Reading a nanobody interface on a transposase domain, swap by swap

The target is a bacterial protein annotated as a transposase putative helix-turn-helix domain-containing protein.

Target sequence: MIRAKKVRLRPTEEQEKQLWQSAGTARWIFNWTLKMQEMNHRFSGKFIANNNLRKHITKMKKRPKYAWLNHVSNNIAKQAVKDACDVYKKWFDGQKSFKG

Starting nanobody, numbered straight along the chain from its first residue: QVQLQESGGGLVQAGGSLTLSCAVSGLTSNNYIMGWFRQAPGKEREFVAAIDLESEYTYYTDSVKGRFTISRDNAKNTVFLQMNSLKPEDTAVYYCAAADSSRRRRYTPVQRSGYWGQGTQVTVSS

Predicted complex (target, then binder):
């Protein structure tokens, strides 16, 4: 399944490094979002809306500790947040169907 | 067996500060979320703050943001709730809770799947 990633078949060494950094950052955002949903949902019973989590990411990017989050475009970060929210919701919905 | 013991509650004047402690034993890993709930007289128990022990990410209910800070002593398996700028509305019994955060347990409410302490009273006088 080849899509979206319109990179050269043989990227330069620097371009390859940038691609790996972006993928690692996107994966981190995905996992961070899953954890934030878990904490909120398990403690408060509510899901956090996608746009609120994206606003939080944007705020984090401005801090030195999280400046490396700028390795991904806003669109890639948006997609990582959305995917994680969808995955968490599907896992929760699957658990209810299995039990009930 | 995970066991939780709260301490640090008491009587304080509005505007004052308290630090609650939750000592935990029996944890076998950092795959737990811990946090605080509170229950005021005649009201339902409500979420206050949570921390993921592995990542140390934190989350707060809106009414305490900027005033309360949850933190952890990595060496002693103790979770703290620093409460500043206390208001009479913060008067409640505060409960510490811990929940297994392993992949298969991430979906269940802490009320049903968690370990709980006995509570510590916080009273904020005006």
């Amino acid at each position: 399944m080849i899509r979206a990633k319109k990179v050269r078949l043989r990227p330069t060494e620097e371009q390859e490094k940038q691609l790996w950094q972006s993928a690692g950052t996107a994966r981190w955002i995905f996992n961070w979002t899953l954890k934030m949903q878990e904490m909120n949902h398990r403690f408060s019973g509510k899901f956090i809306a996608n746009n609120n989590l994206r606003k939080h990411i944007t705020k984090m990017k401005k801090r030195p500790k999280y400046a490396w989050l700028n390795h991904v475009s806003n669109n890639i970060a948006k997609q990582a947040v959305k995917d994680a929210c969808d995955v968490y919701k599907k896992w929760f919905d699957g658990q209810k169907s299995f039990k009930g | 067996q995970v066991q939780l013991q709260e301490s640090g509650g008491g009587l304080v004047q509005a505007g004052g500060s308290l630090t609650l402690s939750c000592a935990v034993s029996g944890l076998t890993s950092n795959n737990y979320i811990m946090g605080w709930f509170r229950q005021a007289p005649g009201k339902e128990r409500e979420f206050v703050a949570a921390i993921d022990l592995e990542s140390e990410y934190t989350y707060y209910t809106d009414s305490v943001k900027g005033r309360f800070t949850i933190s952890r002593d990595n060496a002693k398996n103790t979770v703290f709730l620093q409460m500043n700028s206390l208001k009479p509305e913060d008067t409640a019994v505060y409960y510490c809770a811990a929940a297994d955060s392993s992949r298969r347990r991430r979906y269940t409410p802490v009320q049903r799947s968690g370990y709980w302490g006995q509570g510590t009273q916080v009273t904020v006088s005006s």

Every structure and every outcome below is computed rather than measured, and no experiment has yet tested any of these effects.

Step 1. Problem: True or false: relative to the starting design, S101N/V110L would favor binding to the target. Both residues are in CDR3. S101 hydrogen-bonds to the target's K35 and E38. V110 packs on the target's R42 and F43, and its backbone pairs with the backbone of R42.
Solution: False; the swap is predicted to disfavor binding. The new complex can't be placed with confidence, so there are no contacts to read for N101 or L110. The contacts therefore don't explain the drop, and it can't be assigned to either residue. The starting design stays as the baseline.

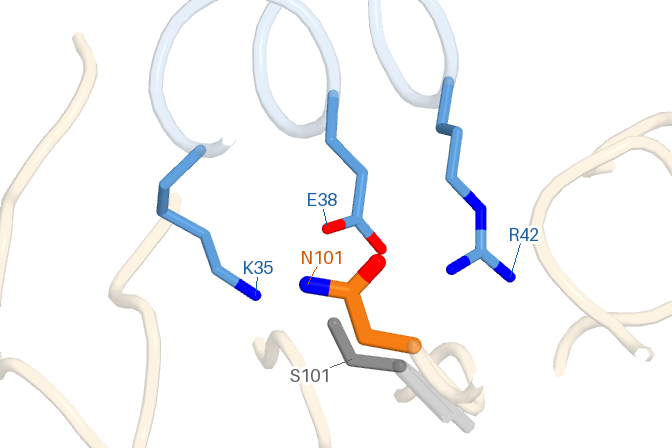
S101N, with the old side chain in gray, the new one in orange and the target's K35, E38 and R42 in blue. In every panel, a dashed line is a polar contact in that particular model; the text counts only contacts that most of the models share.

Step 2. Problem: Is this binder improved by E56D/Y107H? E56, in CDR2, has no steady contact with the target. Y107, in CDR3, packs on the target's Y88, W91, F92 and Q95.
Solution: It appears so, and the predicted gain is large. D56 forms a salt bridge with the target's R63, while H107 keeps only W91. The binder also settles into a shifted pose, in which E54 forms a salt bridge with the target's K35 and its backbone hydrogen-bonds to Y66. The new acid-to-base pairs probably help, since this part of the target is rich in positive charge, but the two swaps aren't separated. Both carry forward into the baseline.

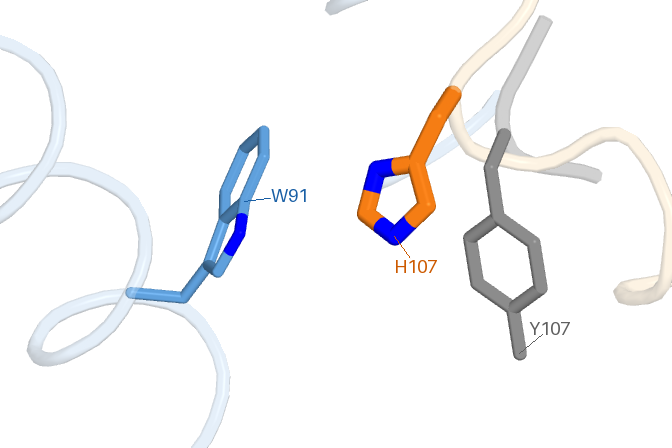
Y107H, with the old binder laid onto the new pose and the target's W91 drawn.

Step 3. Problem: Describe the binding consequence of the D56I/Y59F variant. Both positions are in CDR2. D56 holds the salt bridge with the target's R63. Y59 packs on the target's N40 and I48, and its side chain hydrogen-bonds to the backbone of M36.
Solution: None, or close to it: predicted binding is about the same. I56 only grazes the target's H56 and R63, so the salt bridge is gone. F59 packs on M36, N40 and I48 without the hydrogen bond, as expected of a ring with no hydroxyl. Either those polar contacts count for little here, or the added greasy surface makes up for them. The baseline keeps D56 and Y59.

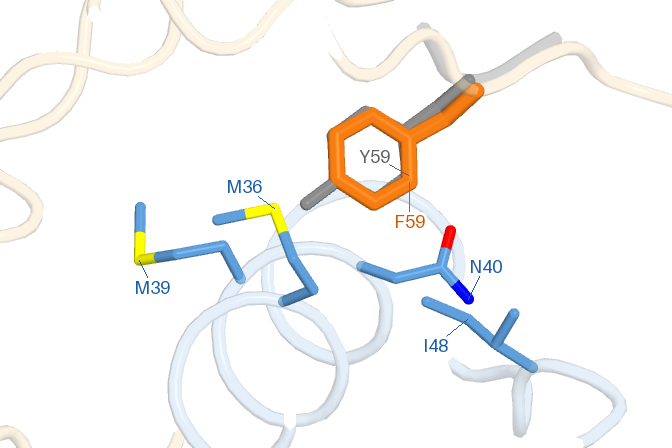
Y59F beside the target's M36, M39, N40 and I48.

Step 4. Problem: Would the D56N/T108I variant bind the target better or worse than the baseline? D56 is the CDR2 partner of the target's R63. T108, in CDR3, reaches the target's R42 through its backbone alone.
Solution: Much worse than the reference, by prediction. N56 has no steady contact, while I108 keeps the backbone hydrogen bond to R42. The pose shifts, and E54 loses both its salt bridge with the target's K35 and its backbone hydrogen bond to Y66. Asparagine has no charge to offer R63, which may contribute, but the pair doesn't show which swap does the damage. The baseline is unchanged.

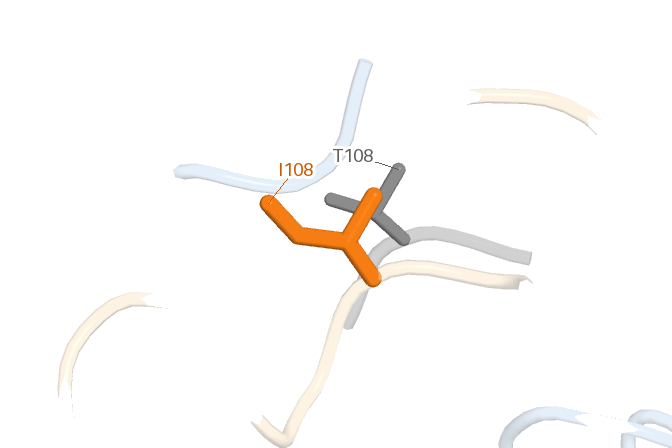
T108I, with the old binder laid onto the new pose; no target residue lies close enough to be drawn.

Step 5. Problem: Sort D100G/R105S into one of three bins: stronger binder, weaker binder, or no change. Both residues are in CDR3, and each makes a backbone hydrogen bond to the target's R42.
Solution: Weaker binder, according to the prediction. G100 and S105 both keep their backbone hydrogen bonds to R42, so the direct contacts don't explain the result. The visible losses are in CDR2: Y57 gives up its backbone hydrogen bond to the target's H56, and Y59 loses its hydrogen bond to the M36 backbone and its packing on I48. The damage may therefore be indirect. D100 and R105 stay in the baseline.

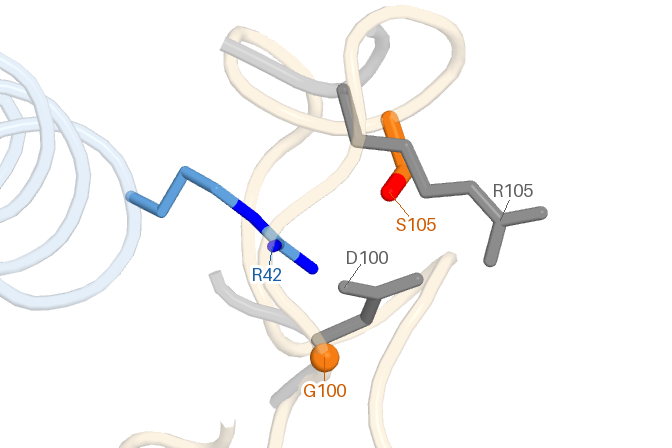
D100G/R105S, with the old binder laid onto the new pose and the target's R42 drawn.

Step 6. Problem: True or false: relative to the baseline, D52L would favor binding to the target. D52 is in CDR2 and packs on the target's M36.
Solution: False; it is predicted to disfavor binding, and strongly. L52 packs on both M36 and M39, so the swapped residue itself gains contact. Its neighbors pay for it: Y57 no longer packs on the target's W32, and Y59 loses its hydrogen bond to the M36 backbone and its packing on I48. The larger, greasy side chain probably fits its own spot at the expense of the tyrosines beside it. With only one swap made, the decline belongs to D52L, and D52 stays.

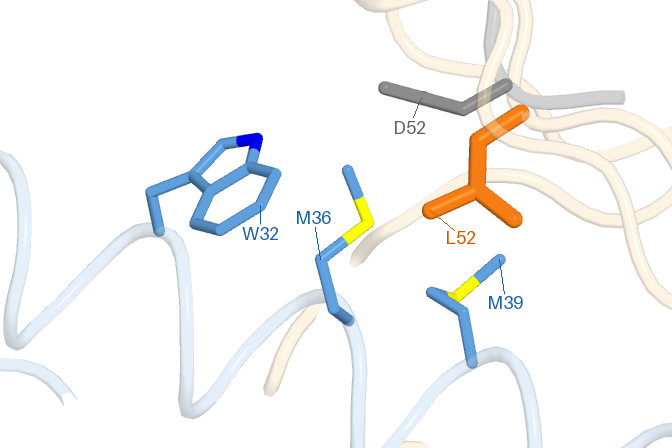
D52L beside the target's W32, M36 and M39.

Step 7. Problem: Is this binder improved by S55T/Y59N? Both positions are in CDR2. S55 packs on the target's W32 and M60, hydrogen-bonds to W32, and makes backbone hydrogen bonds to H56 and R63. Y59 packs on N40 and I48 and hydrogen-bonds to the M36 backbone.
Solution: It appears so; predicted binding is plainly better. T55 keeps all of S55's contacts and adds packing on the target's Y66, a likely benefit of its extra methyl group. N59 is left with one hydrogen bond, to N40. The two swaps came together, so the gain can't be divided between them. The baseline now carries T55 and N59 along with D56 and H107.

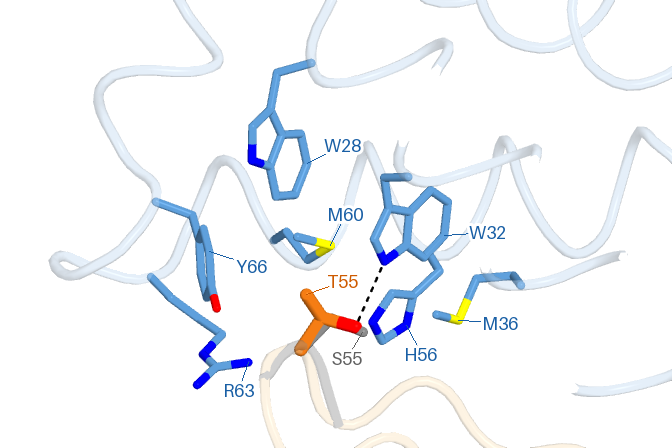
S55T among the target's W28, W32, M36, H56, M60, R63 and Y66.

Step 8. Problem: Describe the binding consequence of the T108E variant. T108, in CDR3, makes a backbone hydrogen bond to the target's R42.
Solution: None; predicted binding is about the same. E108 makes the same backbone hydrogen bond, and its acidic side chain finds no partner on the target. Nearby, R106 loses a salt bridge with the target's E38. A residue that works through its backbone can plausibly tolerate a new side chain. T108 stays in the baseline.

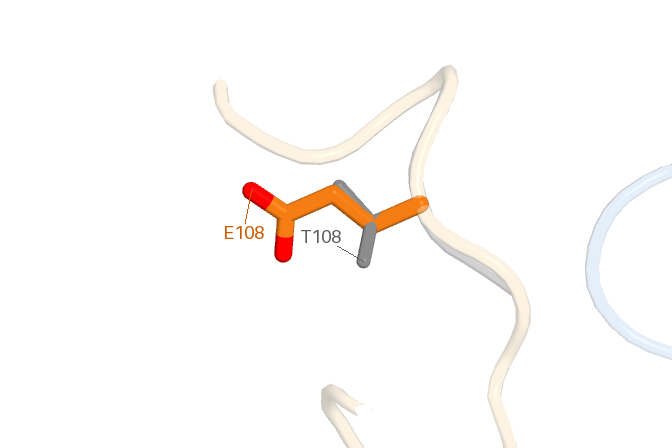
T108E; no target residue lies close enough to be drawn.

Step 9. Problem: Would the S102Q/V110R variant bind the target better or worse than the baseline? S102, in CDR3, only brushes the target's R42. V110 packs on R42 and F43 and pairs with R42 backbone to backbone.
Solution: Far worse than the reference, by prediction. R110 has no steady contact, and Q102 merely brushes E38. The damage spreads through CDR3: R105 and T108 lose their backbone hydrogen bonds to the target's R42, and H107 comes away from W91. Placing a positive charge next to R42 is a likely cause, though S102Q came with it. The baseline keeps S102 and V110.

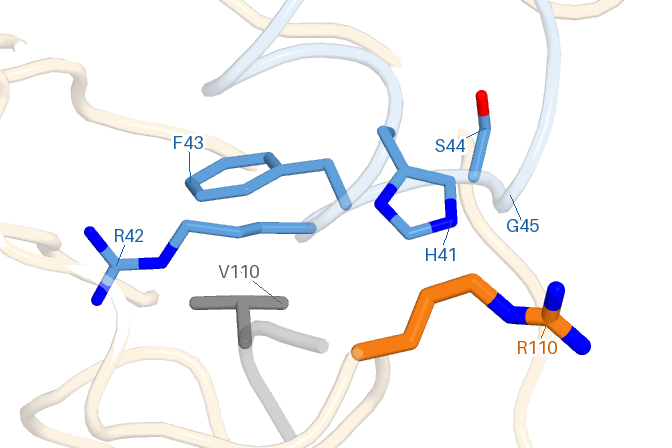
V110R, with the old binder laid onto the new pose and the target's H41, R42, F43, S44 and G45 drawn.

Step 10. Problem: Sort G35H/E54L into one of three bins: stronger binder, weaker binder, or no change. G35, in CDR1, lies against the target's F43 with very little contact. E54, in CDR2, forms a salt bridge with K35 and a backbone hydrogen bond to Y66.
Solution: Weaker binder, with a large predicted drop. H35 packs on F43, but I33 and A50 lose their own packing on that same residue. L54 keeps the backbone hydrogen bond and, having no charge, loses the salt bridge. Crowding at F43 and the missing charge are both plausible causes, and this pair can't choose between them. G35 and E54 stay.

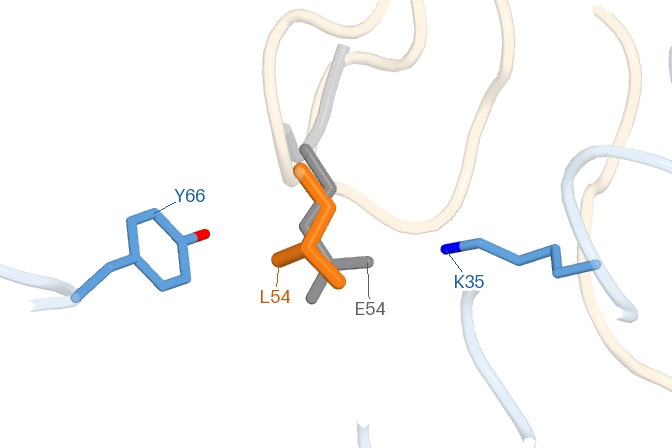
E54L beside the target's K35 and Y66.

Step 11. Problem: True or false: relative to the baseline, D56G/N59Y would favor binding to the target. D56 forms the salt bridge with the target's R63, and N59 hydrogen-bonds to N40.
Solution: False; it is predicted to disfavor binding by a wide margin. Y59 packs on the target's M36, N40 and I48, but G56 has no steady contact. The pose shifts, and E54 again loses its links to K35 and Y66. Glycine has no side chain with which to hold R63, which may matter, but the two swaps aren't separated. The baseline keeps D56 and N59.

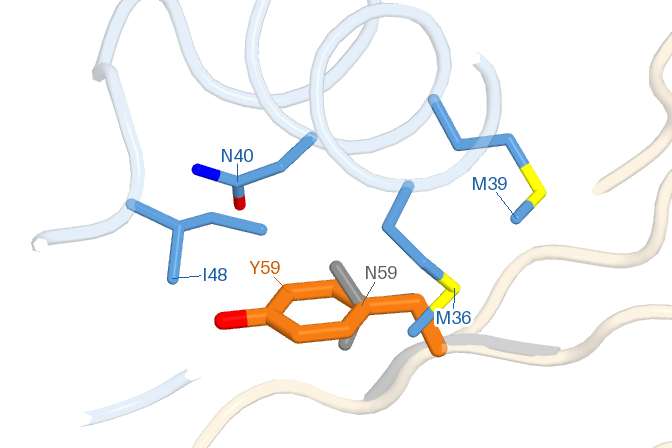
N59Y, with the old binder laid onto the new pose and the target's M36, M39, N40 and I48 drawn.

Step 12. Problem: Is this binder improved by E54L/V110I? E54 pairs with the target's K35 and, through its backbone, with Y66. V110 packs on R42 and F43 and shares the backbone pairing with R42.
Solution: It appears not; binding is predicted to worsen greatly. I110 reproduces every contact V110 made. L54 has no steady contact, the pose shifts, and T55 loses its hydrogen bond to and packing on the target's W32. Suspicion falls on the lost negative charge at 54, although no variant tests it alone. E54 and V110 remain.

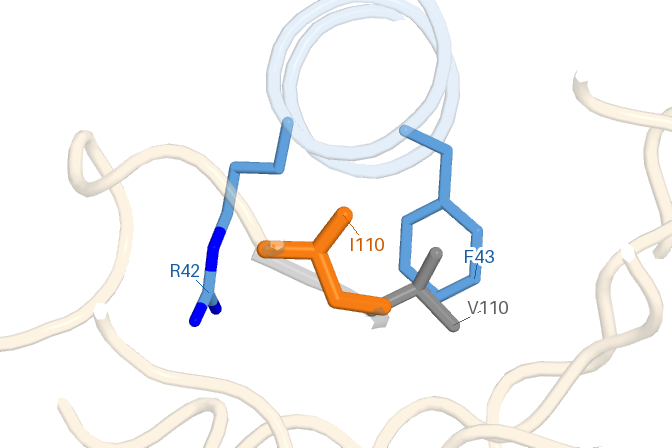
V110I beside the target's R42 and F43.

Step 13. Problem: Describe the binding consequence of the Y57R/S101A variant. Y57, in CDR2, packs on the target's W32, M36, I48, L53 and H56 and makes a backbone hydrogen bond to H56. S101, in CDR3, packs on K35.
Solution: Decline, and a steep one by prediction. R57 packs only on W32 and K35, and A101 grazes E38 and R42. The pose shifts, and E54 loses its contacts with the target's K35 and Y66. Arginine has no aromatic ring to fill the greasy pocket Y57 occupied, a probable cost, though S101A may add to it. The baseline stands.

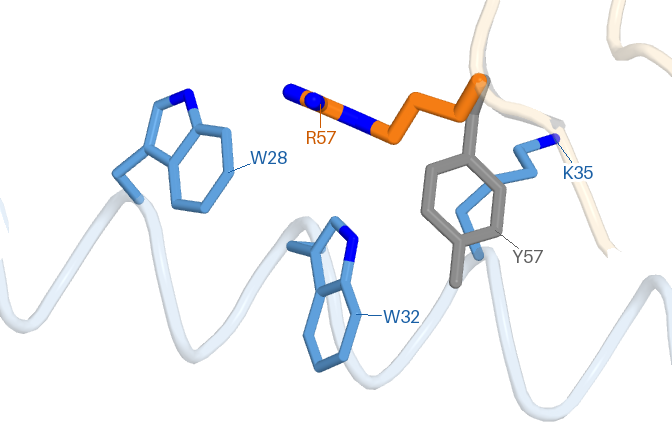
Y57R, with the old binder laid onto the new pose and the target's W28, W32 and K35 drawn.

Step 14. Problem: Would the S101M variant bind the target better or worse than the baseline? S101 packs on the target's K35.
Solution: Neither; about the same, by prediction. M101 spreads over K35, E38, M39 and R42, while R103 loses a salt bridge with the target's E38. The extra packing and the lost charge pair may roughly cancel. S101 stays in the baseline.

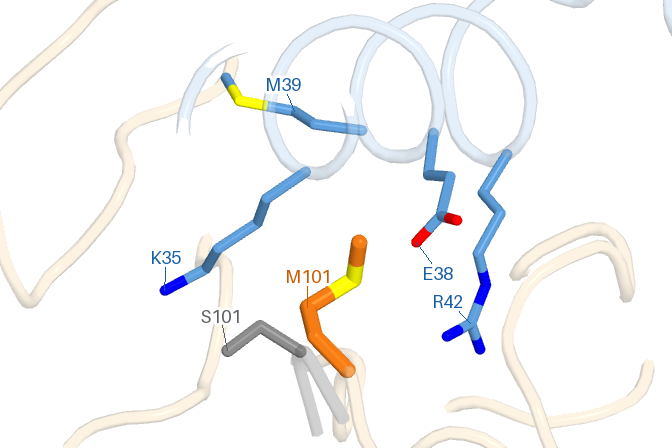
S101M among the target's K35, E38, M39 and R42.

Step 15. Problem: Sort N59R into one of three bins: stronger binder, weaker binder, or no change. N59, in CDR2, has a single hydrogen bond, to the target's N40.
Solution: Stronger binder, by a plain predicted margin. R59 hydrogen-bonds to both N40 and N52 and packs on N40 and I48. Y57 also gains packing on and a hydrogen bond to the target's N52. A longer polar side chain can reach more of this polar patch, which probably explains the gain. This swap was made alone, so the credit is its own, and R59 joins the baseline.

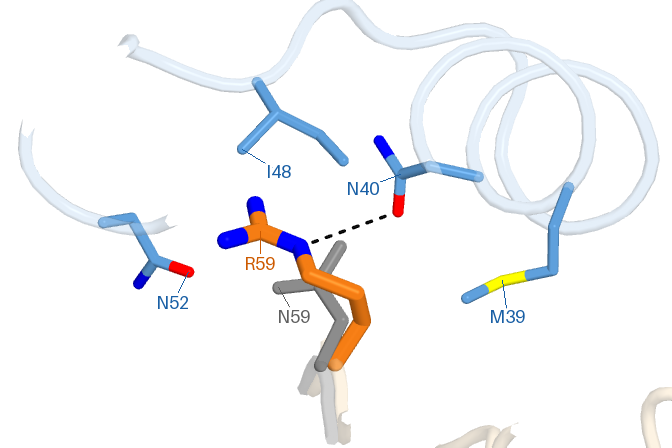
N59R beside the target's M39, N40, I48 and N52.

Step 16. Problem: True or false: relative to the baseline, Y57E/P109T would favor binding to the target. Y57 packs on the target's W32, M36, I48, N52, L53 and H56, with hydrogen bonds to N52 and, through its backbone, to H56. P109, in CDR3, only skims R42.
Solution: False; it is predicted to disfavor binding, and severely. E57 keeps packing on W32 and M36 and hydrogen-bonds to W32, but loses the rest. T109 still makes only glancing contact. The pose shifts, and E54 loses K35 and Y66. As with arginine at this position, the missing ring is a likely cost, though P109T came along too. The baseline doesn't change.

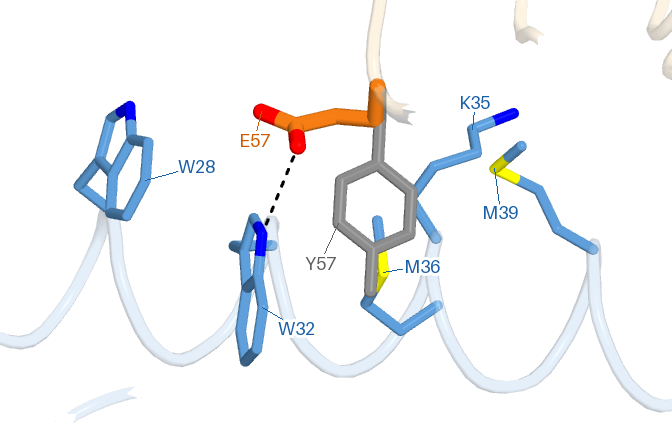
Y57E, with the old binder laid onto the new pose and the target's W28, W32, K35, M36 and M39 drawn.

The best design overall is the baseline set at step 15. It differs from the start by S55T, E56D, Y59R and Y107H, and is predicted to bind far better, though whether it binds at all is unknown.

Final sequence: QVQLQESGGGLVQAGGSLTLSCAVSGLTSNNYIMGWFRQAPGKEREFVAAIDLETDYTRYTDSVKGRFTISRDNAKNTVFLQMNSLKPEDTAVYYCAAADSSRRRRHTPVQRSGYWGQGTQVTVSS

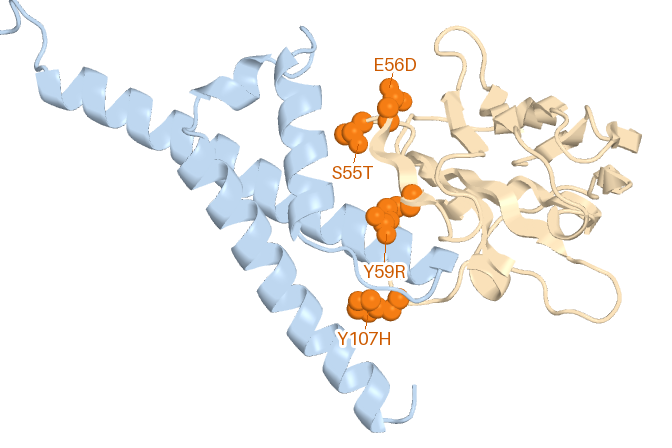
The whole final complex, with the target in pale blue, the binder in pale orange and the side chains that differ from the start as orange spheres.

What this target wants from a binder

The predictions favor a CDR2 that mixes acids, an aromatic ring and a long polar side chain. Y57 sits among the target's W32, M36, I48, N52, L53 and H56, and both charged replacements go with steep declines, each alongside a second swap. Position 59 is adaptable, and arginine, which reaches N40 and N52, has the clearest support. T55 fits well against W32, M60 and Y66, though its share of the gain at step 7 is unsettled.

Acids suit the target's basic residues. E54 faces K35, and both leucine variants there fall far behind, each with a partner swap. D56 faces R63, but the evidence is mixed: losing it accompanies two large declines and one neutral result. D52 should stay small and acidic, since leucine alone is costly.

In CDR3, the predictions favor a compact, greasy residue at 110, against the target's R42 and F43, and warn against a positive charge there. Even leucine and isoleucine came with declines, in pairs that leave their own effect unclear, so valine is the safe choice. Positions 101 and 108 tolerate at least one change each, to methionine and glutamate, without gain. H107 rests on W91 and arrived with a large improvement it shares with D56.

Above all, the predictions advise against judging a swap by its own new contacts. L52 and H35 both gain packing while their neighbors lose it, and both designs fall far behind.